User: The target is a DUF4404 family protein from Fuerstiella marisgermanici: MPREELRNTLASLHETLSGTDDVDPETRELLKSVTSDIERILADEESATEVGDSLTERIEDSMRAFKVSHPIIGGLLQRLSDGLANMGI

The starting nanobody is: QVQLVESGGGLVRTGGSLRLSCAASGSIFSGSVFKWYRQAPGLQREWIATIYSSGIIDYASSVEGRFTGSRENEETVYLYLNNLEPEDTAVYYCEVFLPLTLESYWGQGTQVTVSS

A model of the two together, with the target as the first chain:
């Protein structure tokens, strides 16, 4: 159940990133980092909680900027944050 | 169906270098994550590195600084082994993990032997 929500968010993020060529370099690097963290959670059964806590903090730190500059990406990050909370991370 | 083949192993002297390859054949969806492991005789399999879809790489502390991963594309990754020591002698394995389907595939391994 919780892994399915992460997979759906990951799929949406991949699709959105492939269609967004005008994202500035700083934002692109942040999204790569978020994507890798989701992949770490999905691939590493033993450390998912620690990665999830770090990911949640980075999402919260960045979300205000994304809501203004990149509303679609901000929406994806909000769904990710909600999904991590439902997993107890 | 996905099949993995590791290659590039061999016999080298202490201080030498090797490049290992891991190539997937068959259909690979975007977002593949490759992992490198090794197993010496009589020991547990050891995780070495993970190469994420973005090209970001995590390394085990035992090899950081000496081994370097790289990603050519969705189907092929490399592991550069530098400054090899006899303790690096092992069978090296590659795994591909597909996060969107939660499927994993393994290769049969490639032998690396480091002589003094």

How does it sit?

Reply: It lies against the target's helices. Numbering each chain sequentially, CDR1 Val33 rests on target Glu39. In CDR2, Tyr52 covers target Ser36, Glu39 and Arg40, Ser53 hydrogen-bonds to Glu39, and Asp58 forms a salt bridge with Arg40. CDR3 meets target Arg7, Leu10, Ala11, Leu42 and Ala43. All structures and binding effects here are computed, not measured.

User: Should p.Ser30Gly in CDR1 go into affinity maturation?

Reply: It is optional; predicted binding holds, and the template stays. Ser30 has no stable contact to lose, and glycine only grazes target His14.

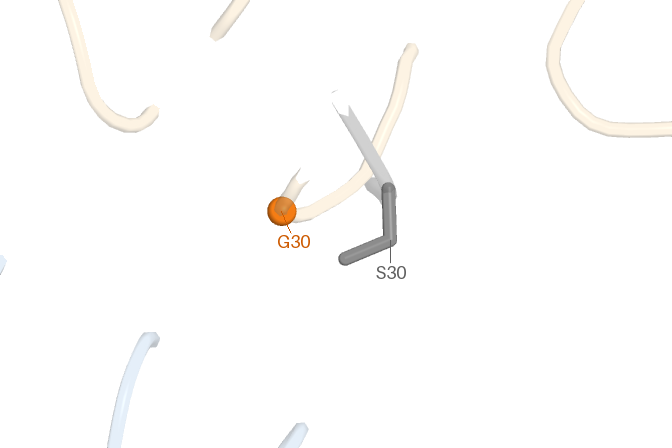
Close-up of p.Ser30Gly, with old side chains gray, new ones orange and target residues blue, though none is near enough to draw here. Here and below, any dashes link polar atoms that lie close in one sampled model; the text follows the consensus of the predictions, so the two can differ.

User: Is p.Pro99Val in CDR3 likely to gain or lose affinity?

Reply: It is predicted to lose affinity. Pro99 rests against target Leu10, whereas the mutant cannot be placed reliably. Valine is also nonpolar, so proline's constraint on the loop may be what matters.

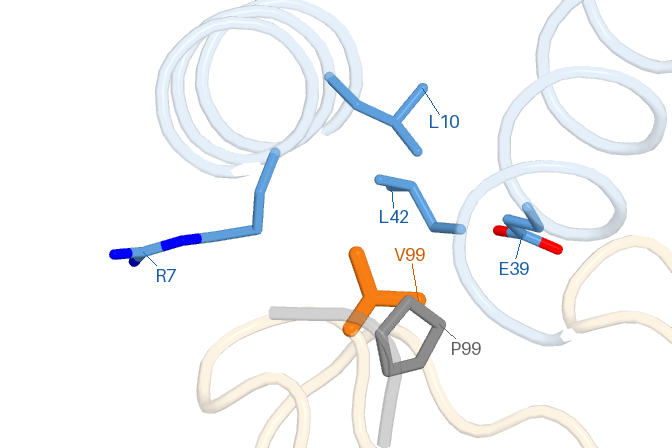
Close-up of p.Pro99Val with target Arg7, Leu10, Glu39 and Leu42.

User: Characterise p.Val33His, p.Tyr52Phe and p.Phe97Trp together.

Reply: Predicted binding is severely impaired. These edits alter the residues around target Glu39 and enlarge the CDR3 ring touching target Leu42 and Ala43. With no dependable pose, no single edit can be blamed.

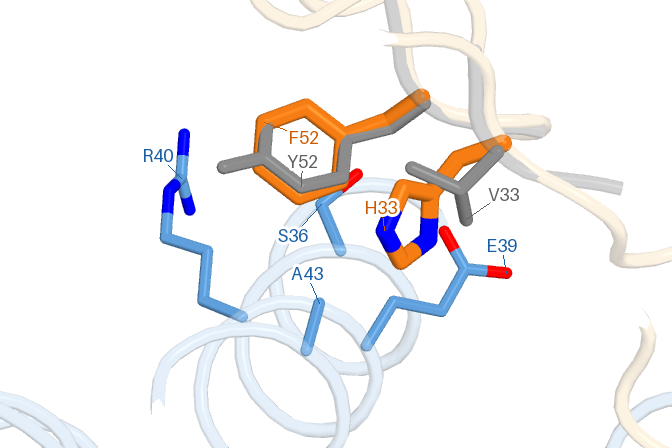
Close-up of p.Tyr52Phe and p.Val33His laid onto the template's pose, with target Ser36, Glu39, Arg40 and Ala43.

User: Should p.Val33Lys, p.Ser53Val and p.Ile56His go forward together?

Reply: No; they greatly undermine predicted binding, and placement is uncertain. Valine lacks Ser53's hydroxyl for bonding to target Glu39, but the Val33 contact and CDR2 Ile56, at the interface's edge, change too.

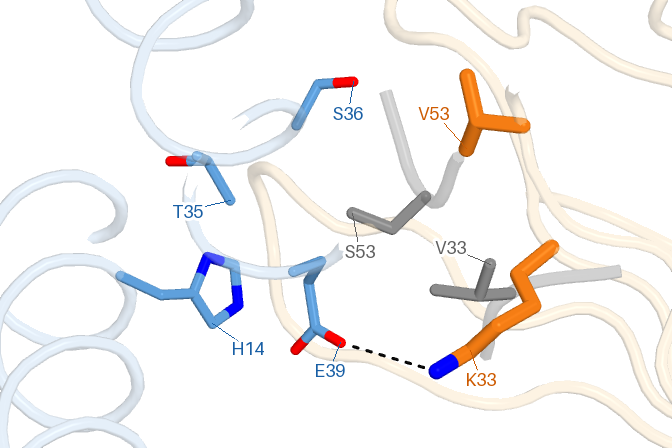
Close-up of p.Val33Lys and p.Ser53Val with target His14, Thr35, Ser36 and Glu39.

User: Assess the mutant combining p.Ser30Gly, p.Ile56Leu and p.Pro99Val.

Reply: It is expected to lose affinity and has no reliable pose. Replacing Pro99 beside target Leu10 is unfavorable alone and could account for this; the leucine's effect is unresolved.

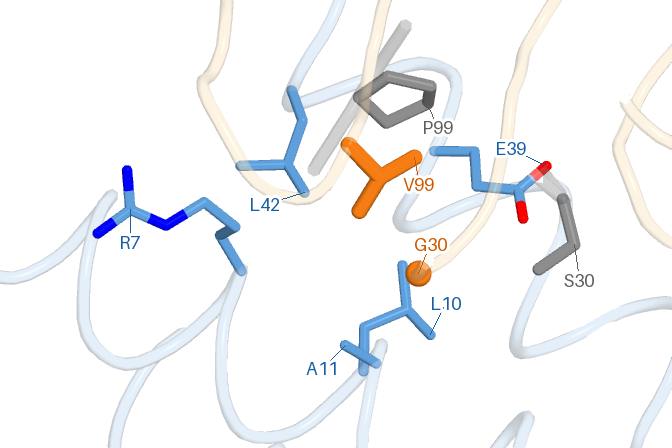
Close-up of p.Pro99Val and p.Ser30Gly with target Arg7, Leu10, Ala11, Glu39 and Leu42.

User: What is the outcome of p.Val33Ser?

Reply: Modelled binding is severely impaired, with no trustworthy pose. Val33 leans on target Glu39, and serine may be too small to fill that space.

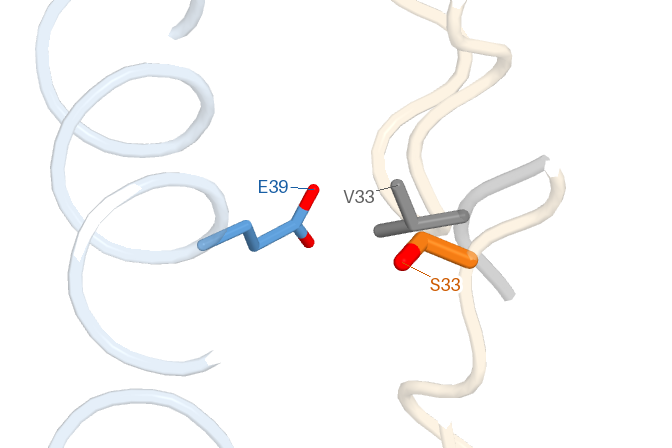
Close-up of p.Val33Ser with target Glu39.

User: Should p.Tyr52Phe, p.Phe97Trp and CDR3 p.Leu102Asn go forward together?

Reply: Yes; they boost predicted binding, and this mutant becomes the template. Phe52 keeps tyrosine's contacts except the hydrogen bond to target Arg40. The larger Trp97 adds target Glu39, while Asn102 only brushes target Arg7, where leucine sat closely. The backbone bond to Arg7 shifts from binder Leu100 to Pro99, and binder Lys35 and Ser54 lose hydrogen bonds. Credit belongs to the set.

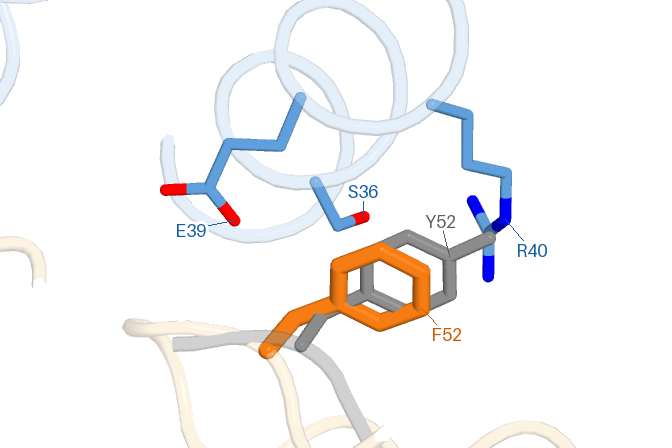
Close-up of p.Tyr52Phe with target Ser36, Glu39 and Arg40.

User: On this template, does p.Ser30Gly gain or lose affinity?

Reply: It is predicted to gain, and becomes the template. Ser30 skims target His14, whereas Gly30 makes a backbone hydrogen bond to target Glu15. Binder Glu74 also reaches His14. Glycine's flexibility may allow the closer approach, though evidently only in some contexts.

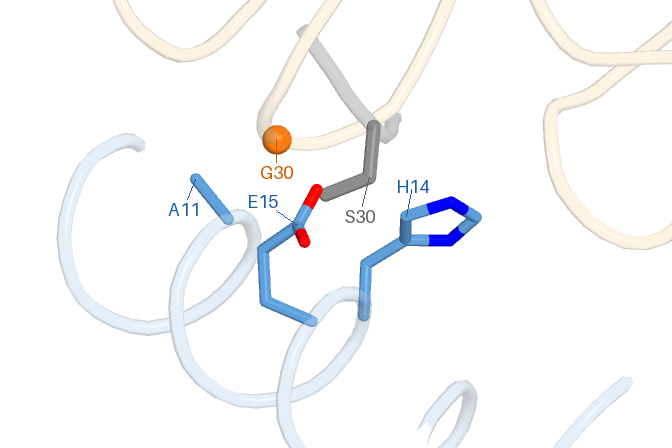
Close-up of p.Ser30Gly, the old binder laid onto the new pose, with target Ala11, His14 and Glu15.

User: Characterise p.Ser53Thr.

Reply: Predicted binding improves, giving a new template. Threonine keeps serine's backbone and side-chain hydrogen bonds to target Glu39 and adds contact with target His14, plausibly through its extra methyl group. Binder Glu74 lets go of His14, while Leu100 regains its bond to target Arg7.

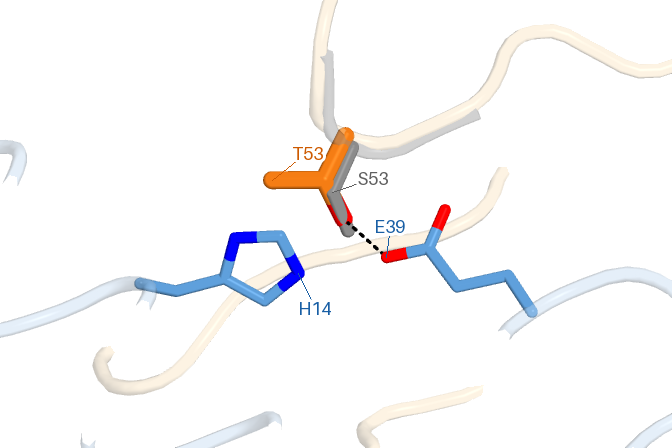
Close-up of p.Ser53Thr with target His14 and Glu39.

User: Should p.Val33His alone go into maturation?

Reply: It is optional; predicted binding is about the same, so the template keeps valine. Histidine retains the contact with target Glu39, adds a hydrogen bond to it and reaches target Ala43. Binder Trp97 trades Glu39 for Ala43, perhaps offsetting the gain.

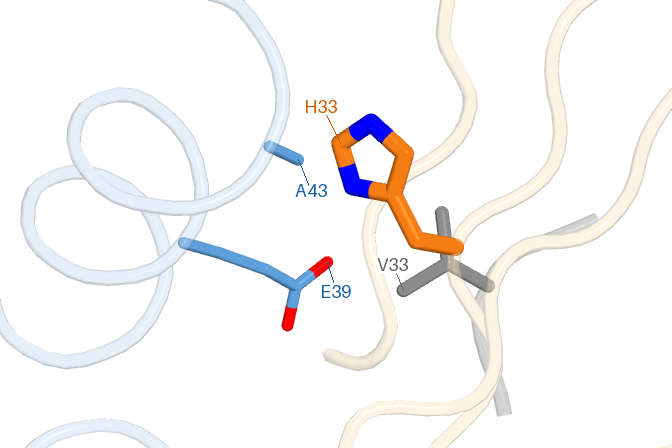
Close-up of p.Val33His with target Glu39 and Ala43.

User: Assess p.Lys35Leu, p.Thr53Ile and p.Leu100Ala together.

Reply: A large loss of affinity is predicted, with no settled pose. Isoleucine removes the hydroxyl facing target Glu39, alanine shortens the side chain against target Ala11, and leucine replaces a lysine just grazing target Ala43. Their effects cannot be separated.

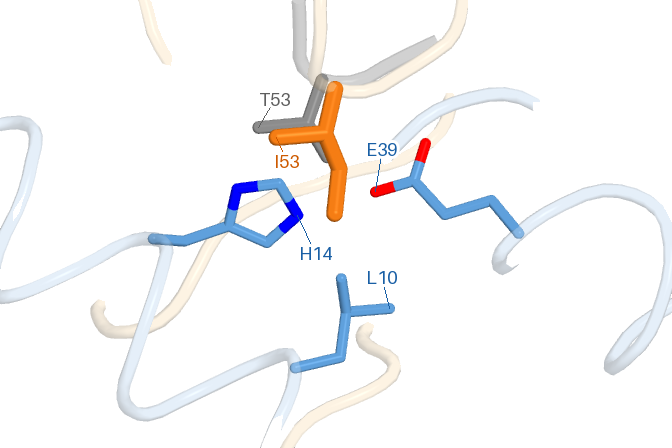
Close-up of p.Thr53Ile laid onto the template's pose, with target Leu10, His14 and Glu39.

User: What is the outcome of p.Gly31Val in CDR1?

Reply: Modelled binding is impaired. Glycine hardly meets target His14, while valine presses on it and on Leu10. However, binder Phe29 and Gly30 both lose target Glu15, suggesting that the bulk displaces the loop.

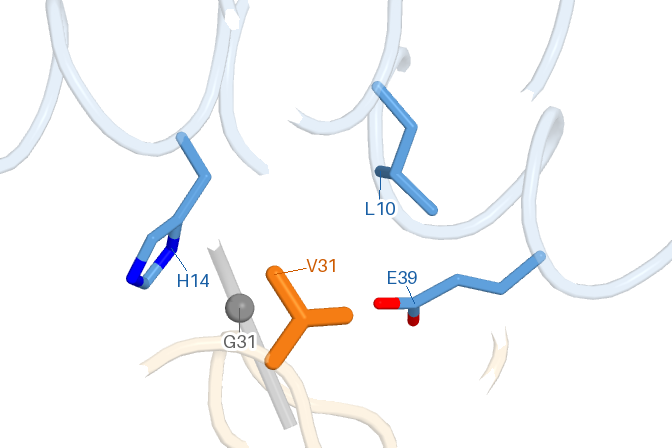
Close-up of p.Gly31Val with target Leu10, His14 and Glu39.

User: Should p.Ile56Glu go forward?

Reply: No; it undermines predicted binding. Isoleucine lies against target Lys32 and Ser36. Glutamate gives up Lys32 but hydrogen-bonds to Ser36 and forms a salt bridge with target Arg40. These bonds may not repay the lost nonpolar contact and the cost of shedding water from a charge.

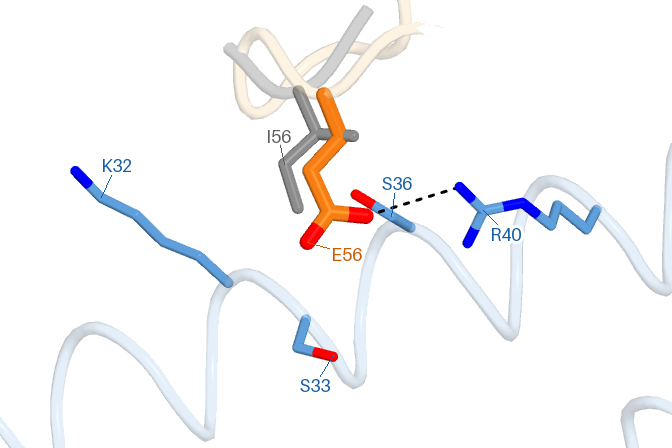
Close-up of p.Ile56Glu with target Lys32, Ser33, Ser36 and Arg40.

User: Is p.Phe52His likely to gain or lose affinity?

Reply: Neither; predicted affinity holds, and the template keeps phenylalanine. The smaller ring still covers target Ser36 and Glu39, exchanging contact with Arg40 for a hydrogen bond to Glu39, apparently an even trade.

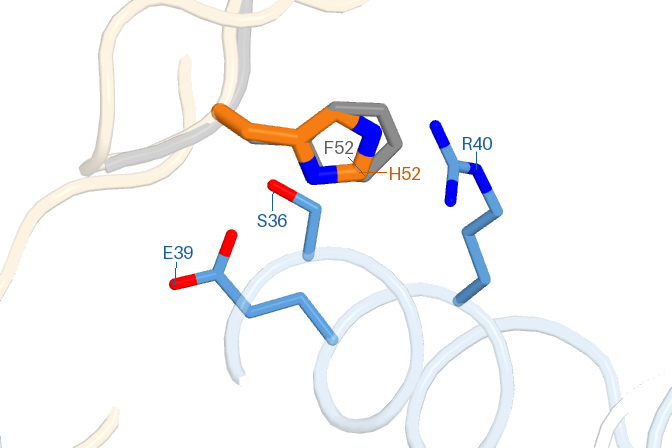
Close-up of p.Phe52His with target Ser36, Glu39 and Arg40.

User: Characterise p.Pro99Tyr.

Reply: Predicted binding is impaired. Tyrosine touches target Leu10 and Ala11 and hydrogen-bonds to Glu39, but proline's backbone bond to target Arg7 disappears, and binder Trp97 loses Arg7 and Glu39. As with valine, the loop may miss proline's shape.

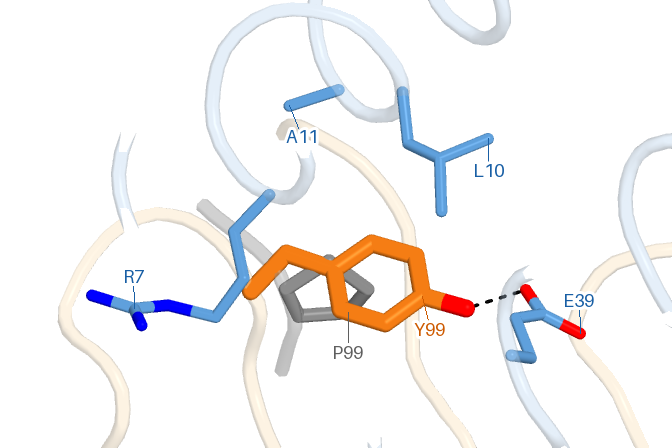
Close-up of p.Pro99Tyr with target Arg7, Leu10, Ala11 and Glu39.

User: Should p.Ile57Val in CDR2 go into maturation?

Reply: It is optional; modelled binding seems unaffected, and the template stays. Neither residue keeps contact with the target, although binder Trp97 slips off target Glu39.

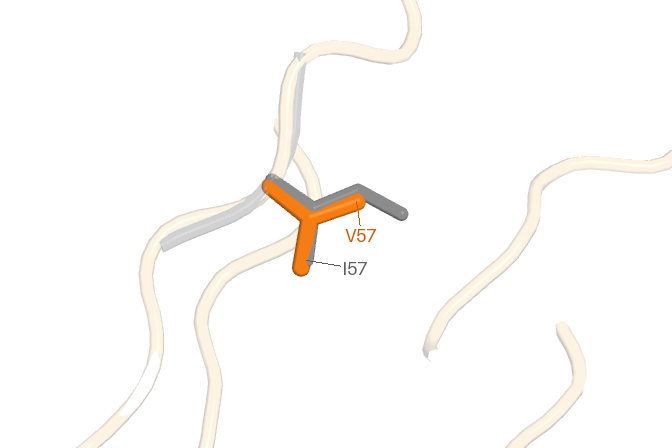
Close-up of p.Ile57Val, with no target residue near enough to draw.

User: Which design is best overall?

Reply: The template carrying p.Ser30Gly, p.Tyr52Phe, p.Ser53Thr, p.Phe97Trp and p.Leu102Asn has a confidently modelled interface and is predicted to bind far better than the start.

Its sequence is: QVQLVESGGGLVRTGGSLRLSCAASGSIFGGSVFKWYRQAPGLQREWIATIFTSGIIDYASSVEGRFTGSRENEETVYLYLNNLEPEDTAVYYCEVWLPLTNESYWGQGTQVTVSS

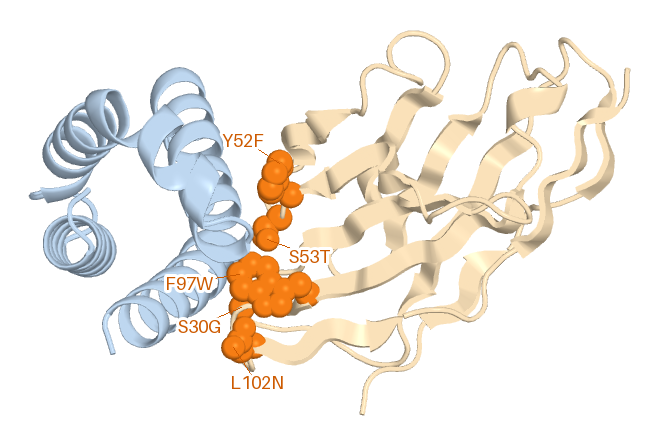
The whole final complex, target pale blue and binder pale orange, with side chains that differ from the start as orange spheres.

User: What does this target want from a binder?

Reply: The predictions favor surrounding target Glu39 with threonine's hydroxyl at binder position 53, a ring at 52, and valine or histidine at 33. Nearby, binder Ile56 gives nonpolar contact with target Lys32 and Ser36, and Asp58 pairs with target Arg40. Glycines at binder positions 30 and 31 appear to let CDR1 reach target Glu15. In CDR3, Trp97, Pro99, Leu100 and Asn102 gather around target Arg7, though Trp97 and Asn102 are supported only as a set with Phe52.

The predictions disfavor serine at 33, valine's bulk at 31, glutamate at 56 and replacing Pro99. Added contacts tend not to help when they cost existing ones.